Researcher: The surface this nanobody covers is a patch of helix, strands and loops on a Bacteroidota protein, the tyrosine--tRNA ligase SYY-like C-terminal domain-containing protein.

The target sequence is: MNIEERDLLDIFEGVPQFDIAKSDLEPGIQIIDLLAQKSKVFQSNGEARRMLQSNAVSINKLKVTADKVLKLDDLIKGKYILVQKGKKNYFLLKVV

The starting nanobody is: EVQLVESGGGLVQAGGSLRLSCVASGITDDRNIMAWYRQPPGNERDWVATIFMDLPLYADSVKGRFTVSRDNAKNTLYLQMNSLEPEDTATYYCWDFDNKIWGQGTLVTVSS

Predicted structure:
Amino acid sequence: MNIEERDLLDIFEGVPQFDIAKSDLEPGIQIIDLLAQKSKVFQSNGEARRMLQSNAVSINKLKVTADKVLKLDDLIKGKYILVQKGKKNYFLLKVV
Amino acid sequence: EVQLVESGGGLVQAGGSLRLSCVASGITDDRNIMAWYRQPPGNERDWVATIFMDLPLYADSVKGRFTVSRDNAKNTLYLQMNSLEPEDTATYYCWDFDNKIWGQGTLVTVSS
Repeated sequence: MNIEERDLLDIFEGVPQFDIAKSDLEPGIQIIDLLAQKSKVFQSNGEARRMLQSNAVSINKLKVTADKVLKLDDLIKGKYILVQKGKKNYFLLKVV
Repeated sequence: EVQLVESGGGLVQAGGSLRLSCVASGITDDRNIMAWYRQPPGNERDWVATIFMDLPLYADSVKGRFTVSRDNAKNTLYLQMNSLEPEDTATYYCWDFDNKIWGQGTLVTVSS
């Protein structure tokens, strides 16, 4: 791992992060399952649904609704999904 | 292919402000992870700030004083530096994590 890659890991260490299996994304995954089951961005499906219904969740800068299905095409640089919960709560999903 | 050119450095008294610009000569957008680094005289390059999409991140030493932003229409990354201190004296570099390219740097000198 070169110095710049180590810097990026250190830079993001202050951002809550979850590893997501590539195999979970390949068939498509419902947003509530991704954010409440495969990660803990939300503690429950109910919390996730309420926030999605209030237009308070963004994926990669785009507001999304509870019917969103995420796929490999949603990865930035083949690796990242940036989740915003409310105004300033960011979470980084990393594909492993 | 992409070149980064920093500007806006200079001499400023402690407590002052400067705004640095980094103009990219190629296409960049929010998907690029962009950063500011600085190299104090005789020292290693240190990370200052990063922007990814609309998420800014800062080193603890500059948090609350510096603001990173970008204007994609102008292919420009900005660093607003307020409440400058002598320990902020450094050459400031723009870095693109995706294209792995540095700018040439712009010198900031903060006098006490």

What does that patch offer?

Modeller: The target presents hydrophobic side chains from L8, I11, F12, V15, I76, Y80, L82 and Y90, along with the positive charges of K61 and K77. Numbering runs sequentially along each chain, without an antibody scheme. All the structures here, and every verdict on whether a mutation strengthens or weakens binding, are computed rather than measured.

Researcher: The first trial is L57->F in CDR2, where the leucine touches the target's I11, F12 and V15. What happens?

Modeller: Predicted binding is reduced. The phenylalanine keeps target F12 and V15 but loses I11, and binder D54 leaves target K61 and Y90. The ring may be hard to accommodate in the loop as it stands. The starting design remains the running best.

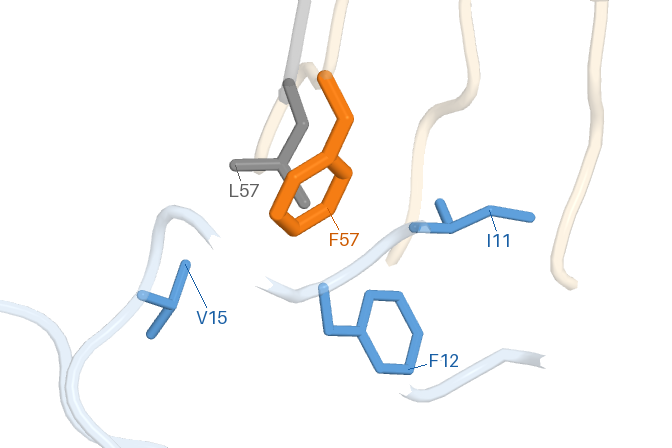
L57->F beside target I11, F12 and V15, with the old side chain gray, the new one orange and target residues blue. These views use one predicted model apiece and draw its polar contacts as dashes; the text follows the consensus of the predictions, so the two can differ.

Researcher: What about D30->G/D54->S? In CDR1, D30 forms a salt bridge with target K61, while D54 in CDR2 lies against target K61 and Y90.

Modeller: The pair reduces predicted binding. G30 has no lasting contact, S54 retains only target K61, and binder L57 loses target V15. Removing both negative charges near a lysine plausibly costs attraction, though neither mutation is isolated.

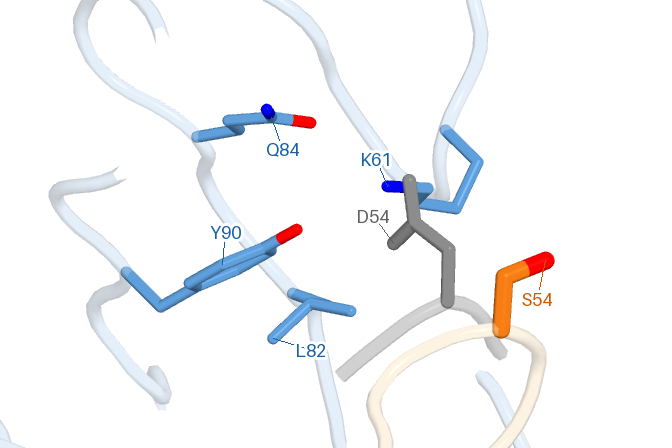
D54->S with target K61, L82, Q84 and Y90.

Researcher: In CDR1, R31 touches target I76 and hydrogen-bonds to the backbone of target L75. How does R31->N/L57->F fare?

Modeller: Predicted binding is greatly reduced, and the nanobody cannot be placed reliably. The drop exceeds that of L57->F alone, perhaps because asparagine is too short to replace the arginine's contacts.

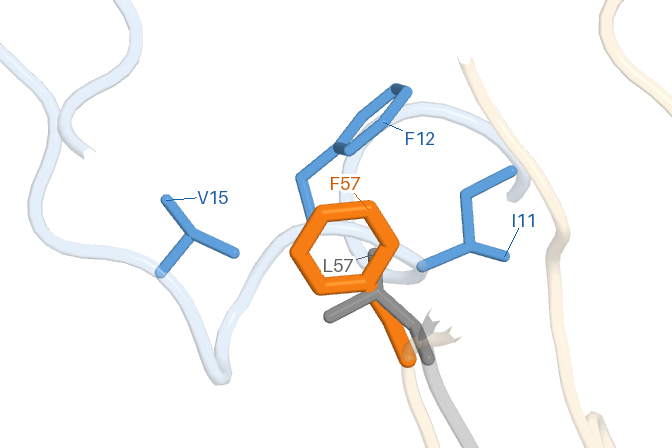
L57->F near target I11, F12 and V15.

Researcher: And L55->Q/L57->F, which pairs that phenylalanine with a change to the CDR2 leucine resting on target L82 and Y90?

Modeller: It sharply reduces predicted binding, leaving no dependable arrangement of the complex. A polar amide probably suits that hydrophobic spot poorly, adding to the cost of the ring.

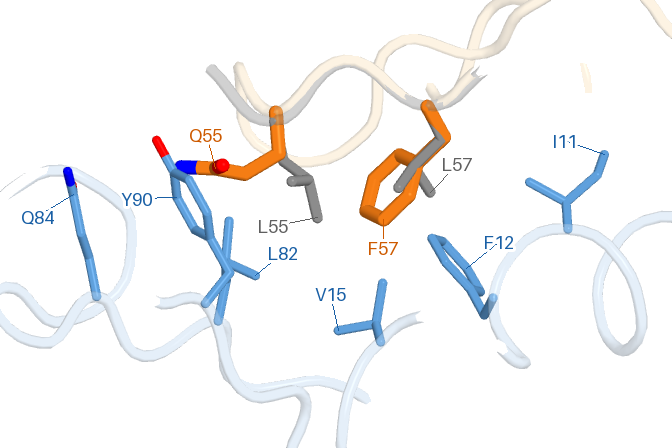
L55->Q/L57->F overlaid on the earlier pose, with target I11, F12, V15, L82 and Y90.

Researcher: Suppose that leucine on target L82 and Y90 changes alone, as L55->I?

Modeller: Predicted binding is greatly reduced, and the binder's position becomes uncertain. Isoleucine is just as hydrophobic but branches closer to the backbone, so shape seems to matter here.

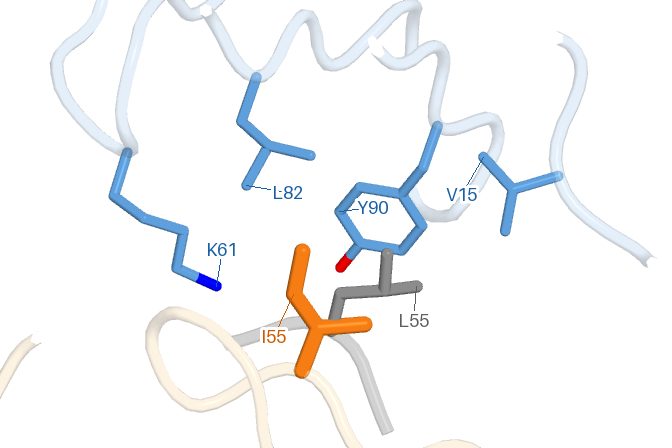
L55->I among target V15, K61, L82 and Y90.

Researcher: I33 in CDR1 sits against the target's L8 and F12. What does I33->H do?

Modeller: There is a large reduction in predicted binding, with no trustworthy complex to inspect. The likely difficulty is burying a polar ring against side chains that offer it no hydrogen-bond partner.

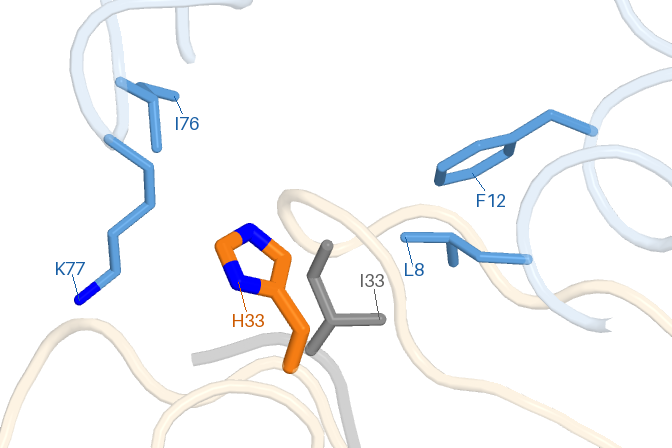
I33->H overlaid on the earlier pose, with target L8, F12, I76 and K77.

Researcher: Next is T50->E/L57->G. Both CDR2 residues touch target I11, and the leucine also reaches F12 and V15.

Modeller: Predicted binding is strongly reduced, and no clear binding mode emerges. Glutamate would bring a charge to a hydrophobic surface, while glycine would leave part of it uncovered. Either could be responsible.

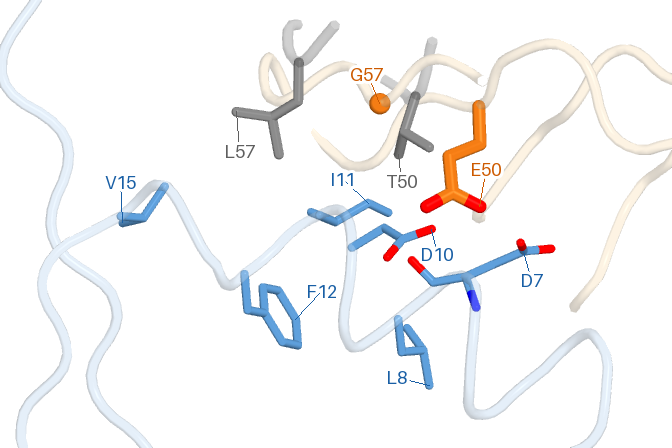
T50->E/L57->G with target D7, L8, D10, I11, F12 and V15.

Researcher: F52 in CDR2 contacts target F12, I76 and Y80. What comes of F52->L/D54->G, which also changes the aspartate beside target K61 and Y90?

Modeller: Together they greatly reduce predicted binding, and the placement is unresolved. A smaller hydrophobic side chain and a more flexible backbone may leave the loop poorly anchored.

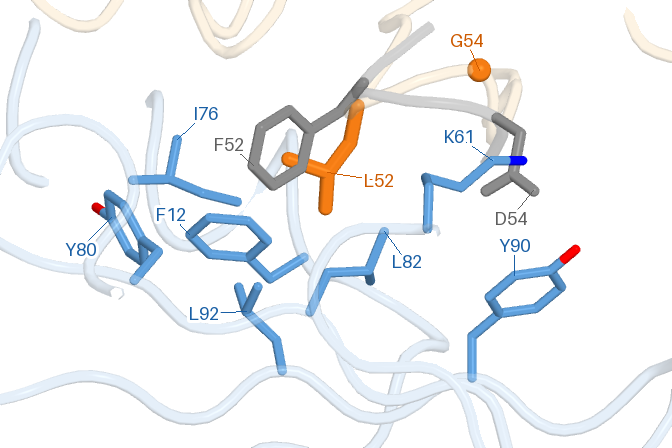
F52->L/D54->G with target F12, K61, I76, Y80 and Y90.

Researcher: How about I33->T/D54->Y, changing the residues that meet target L8 and F12, and target K61 and Y90, respectively?

Modeller: Predicted binding is much reduced, without a reliable structure. Threonine offers less hydrophobic surface than isoleucine, and tyrosine may crowd CDR2, but this trial cannot separate the effects.

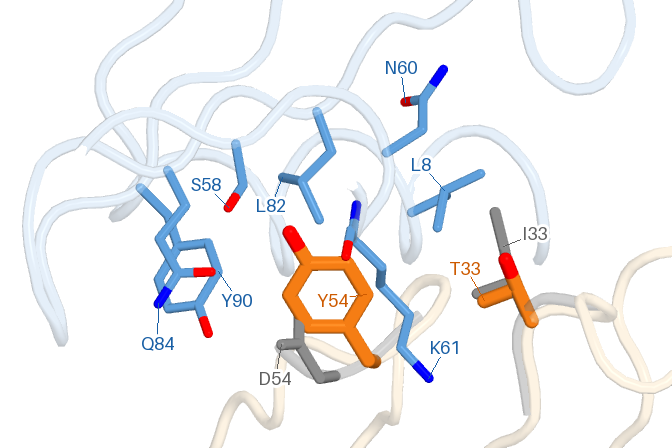
I33->T/D54->Y overlaid on the earlier pose, with target L8, N60, K61, L82 and Y90.

Researcher: What does F52->L do by itself, replacing the ring that lies on target F12, I76 and Y80?

Modeller: It reduces predicted binding. Leucine reaches only target F12, and binder R31 loses target I76. Binder N32 gains a hydrogen bond to target K77, and binder D54 a salt bridge to target K61, but these apparently cannot replace the ring's broad coverage. The drop is smaller than with F52->L/D54->G, suggesting that glycine adds a cost in that setting.

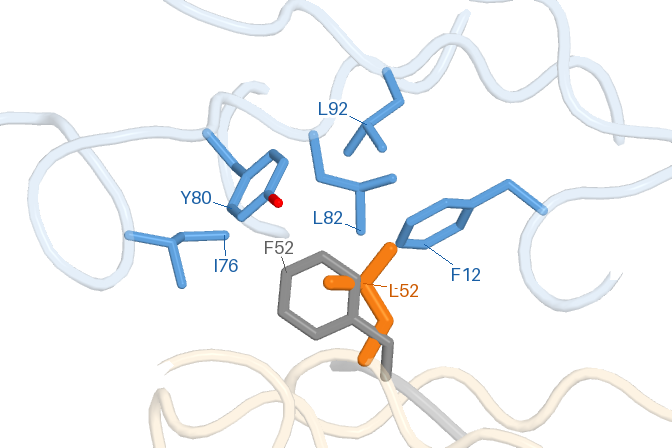
F52->L among target F12, I76, Y80, L82 and L92.

Researcher: Then M53->D/L55->A. In CDR2, the methionine touches target N60, K61 and L82, and the leucine touches target L82 and Y90.

Modeller: Predicted binding is heavily reduced, and the binder finds no convincing position. Both mutations strip hydrophobic bulk from around target L82, which probably outweighs any attraction between the aspartate and target K61.

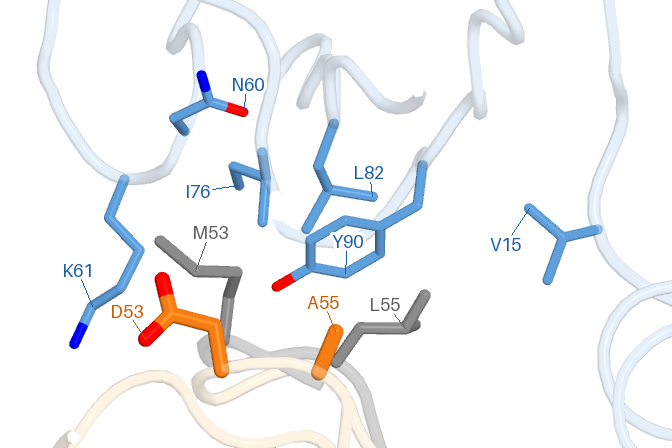
M53->D/L55->A overlaid on the earlier pose, with target N60, K61, L82 and Y90.

Researcher: And M53->L, at the same site by target N60, K61 and L82?

Modeller: Predicted binding is improved, and this becomes the running best. L53 touches target N60, I76 and L82, and binder F52 gains target L92, although the salt bridge from binder D30 to target K61 disappears. Leucine is less flexible than methionine and may fill this space at a smaller cost in lost motion.

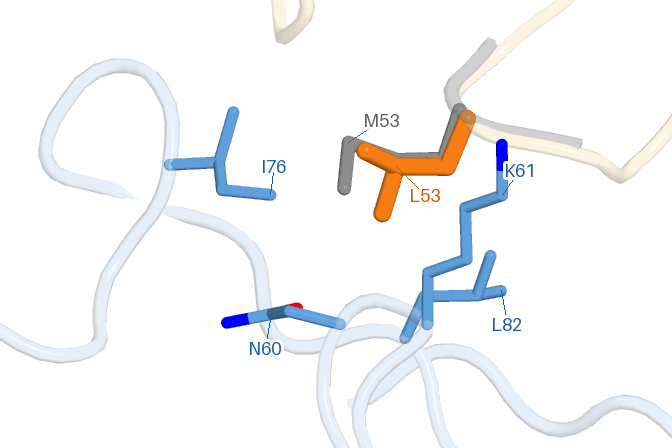
M53->L with target N60, K61, I76 and L82.

Researcher: With L53 carried forward, what does L57->F do at the contact with target I11, F12 and V15?

Modeller: Predicted binding is greatly reduced. F57 misses target I11 and the nanobody shifts. New contacts include a salt bridge from binder D29 to target K77, but binder I33, F52 and D54 lose target L8, Y80 and K61, respectively. The ring seems to fit only by disturbing packing elsewhere.

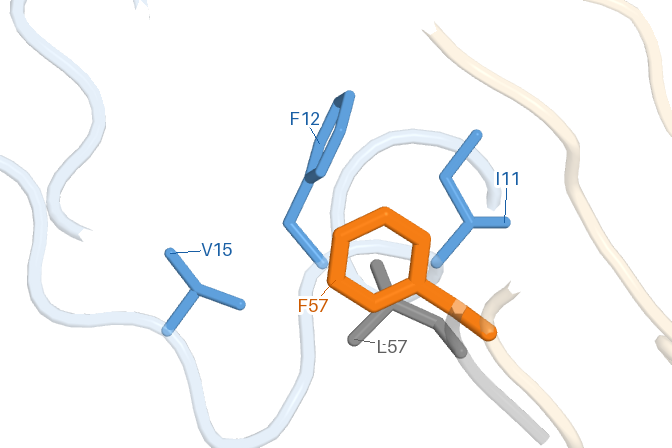
L57->F alongside target I11, F12 and V15.

Researcher: Consider L53->F/D54->E. In the running best, L53 meets target N60, I76 and L82, while D54 touches target K61 and hydrogen-bonds to target Y90.

Modeller: That brings a large reduction in predicted binding, with no well-defined complex. Both side chains grow, so crowding is a reasonable guess, although there are no contacts to confirm it.

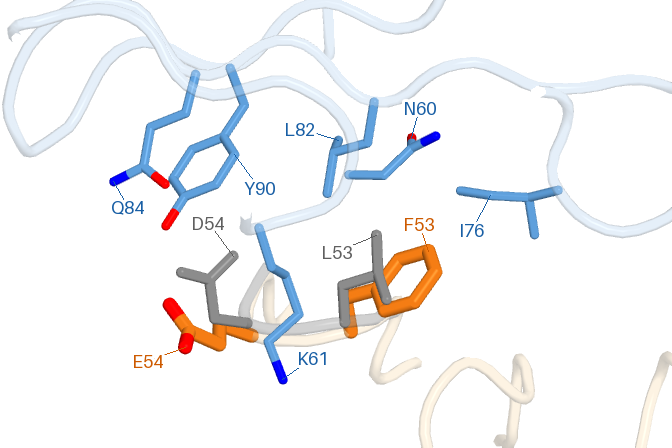
L53->F/D54->E with target N60, K61, I76, L82 and Y90.

Researcher: What about R31->T/W95->M? R31 now touches just target I76, and W95 in CDR3 has no consistent target contact.

Modeller: The pair improves predicted binding, and both mutations join the running best. T31 keeps target I76, M95 grazes target E4, and binder D30 regains its salt bridge with target K61. Meanwhile, binder F52, L53 and W102 lose target L92, I76 and M1, respectively. These contacts do not clearly explain the gain, and neither mutation can be credited alone.

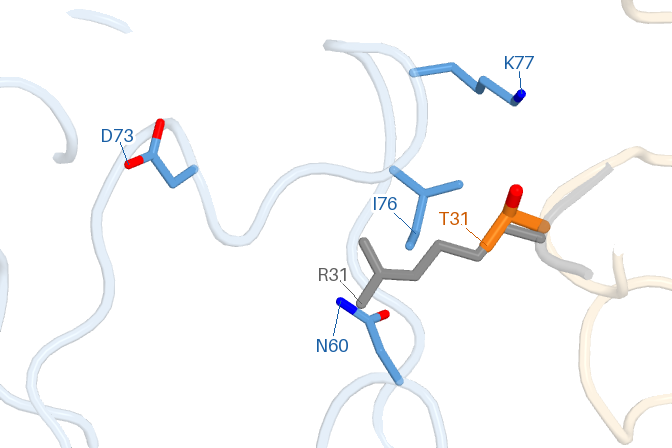
R31->T near target N60, D73, I76 and K77.

Researcher: Next comes D54->G/L57->F. The aspartate still touches target K61 and hydrogen-bonds to Y90, and the leucine covers target I11, F12 and V15.

Modeller: Predicted binding is improved, making this the running best. G54 has no stable contact, but F57 now reaches target Y90 as well as F12 and V15. Binder T31 gains a hydrogen bond to target K77, and framework Y37 and R45 meet target I11 and M1. Binder D30 loses its salt bridge, N32 its hydrogen bond to target K77, and I33 its contact with target L8.

Glycine may let the loop accommodate a ring that was unfavorable alone. That is an inference, since T31 and M95 were also absent from the earlier phenylalanine trials.

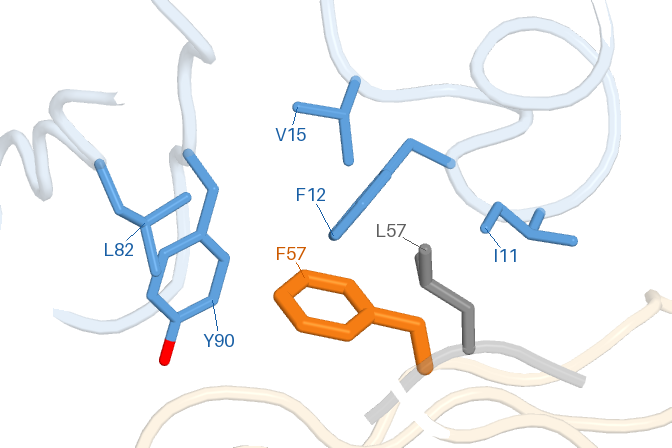
L57->F with target I11, F12, V15, L82 and Y90.

Researcher: From there, how does F57->M/I101->Y fare? The ring spans target F12, V15 and Y90, while I101 in CDR3 only brushes target I3.

Modeller: Predicted binding is strongly reduced. M57 keeps target F12 and V15 but not Y90, and Y101 makes no persistent contact. Binder E44 gains a salt bridge to target R6, but binder T31 loses its hydrogen bond and binder D60 approaches the like-charged target E13. Losing the aromatic contact may matter, though the tyrosine could share the blame.

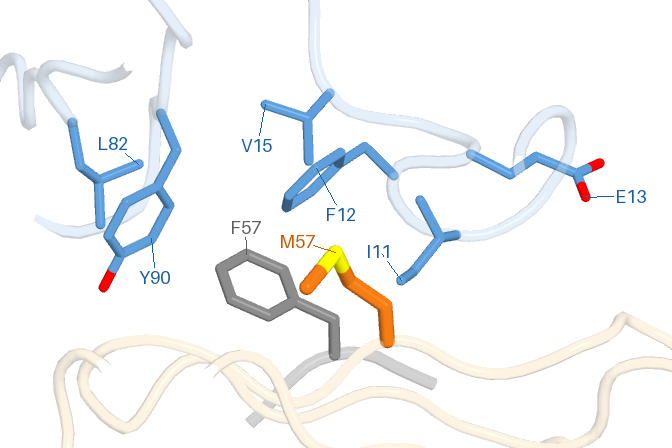
F57->M with target I11, F12, E13, V15 and Y90.

Researcher: In the running best, L53 touches target N60, K61 and L82, with a backbone hydrogen bond to K61. What does L53->F do alone?

Modeller: It greatly reduces predicted binding. F53 keeps all those contacts and adds target I76. Elsewhere some contacts form, but binder Y37 and T50 lose their packing against target I11, and binder T31 its hydrogen bond to target K77. The larger ring may nudge the rest of the interface out of place.

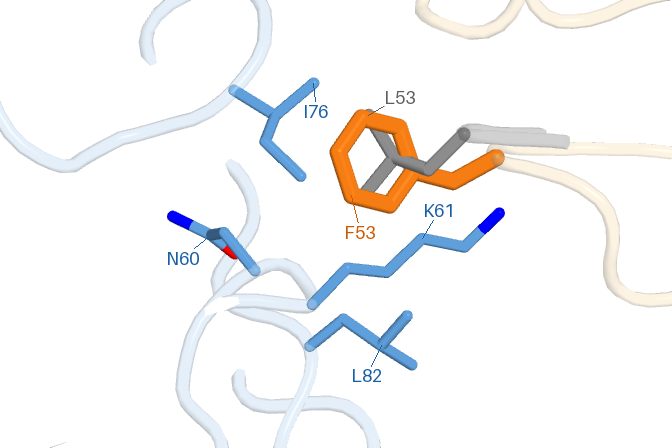
L53->F among target N60, K61, I76 and L82.

Researcher: And L53->Y/M95->L? L53 has those same neighbors, and M95 by now rests against target I3 and I11.

Modeller: Predicted binding is sharply reduced. Y53 makes the same contacts as F53 did, while L95 keeps target I3 but loses I11. Binder L55 trades target K61 for L82, and binder F52 and F97 lose target L82 and E4, respectively. Excess bulk at binder position 53 is again plausible, and the share due to L95 is unknown.

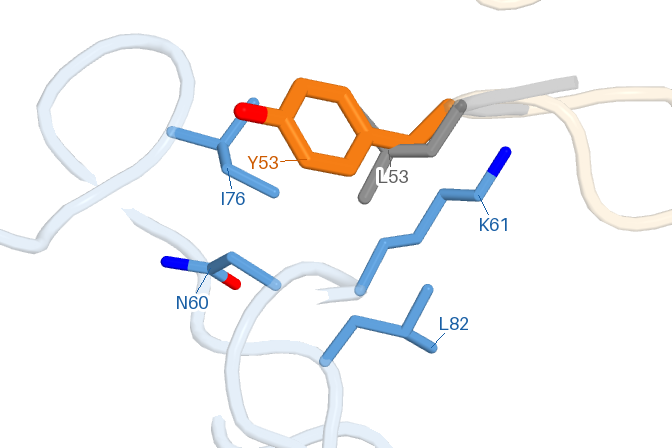
L53->Y beside target N60, K61, I76 and L82.

Researcher: Which design is best overall?

Modeller: The one carrying R31->T/M53->L/D54->G/L57->F/W95->M. Its predicted binding is greatly improved over the start, and its interface is modelled with confidence.

Its sequence is: EVQLVESGGGLVQAGGSLRLSCVASGITDDTNIMAWYRQPPGNERDWVATIFLGLPFYADSVKGRFTVSRDNAKNTLYLQMNSLEPEDTATYYCMDFDNKIWGQGTLVTVSS

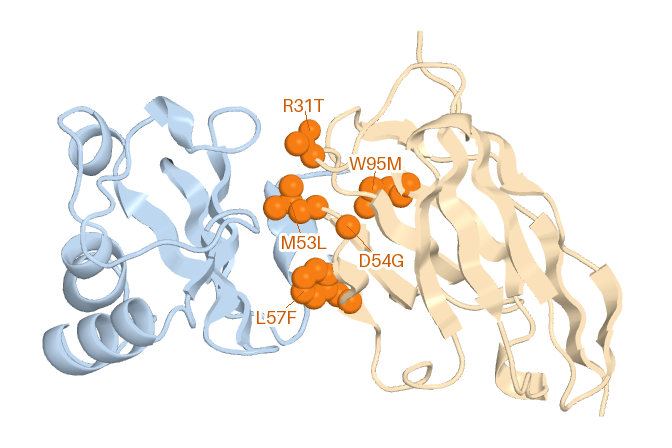
The whole final complex, with the target pale blue, the binder pale orange and side chains that differ from the start as orange spheres.

Researcher: So what does this target want from a binder?

Modeller: The predictions favor closely fitted hydrophobic side chains, especially in CDR2. Binder position 52 prefers phenylalanine to leucine, spanning target F12, I76 and L82. Leucine suits position 53, against target N60, K61 and L82, and position 55, beside target Y90. Isoleucine suits position 33, by target F12. Phenylalanine at 57 is favored only in the design that also has G54, T31 and M95, where it reaches target Y90.

Around this core, binder Y37, W47, T50, M95 and F97 enclose target I11, and binder T31 hydrogen-bonds to target K77, though their individual contributions are untested. A salt bridge to target K61 appears dispensable.

The predictions argue against polar replacements at binder positions 33, 53 and 55, aromatic bulk at 53 and isoleucine at 55, with some of that evidence coming from paired mutations. Above all, they favor side chains that fit while preserving the rest of the interface, so an added local contact is not enough reason to keep a mutation.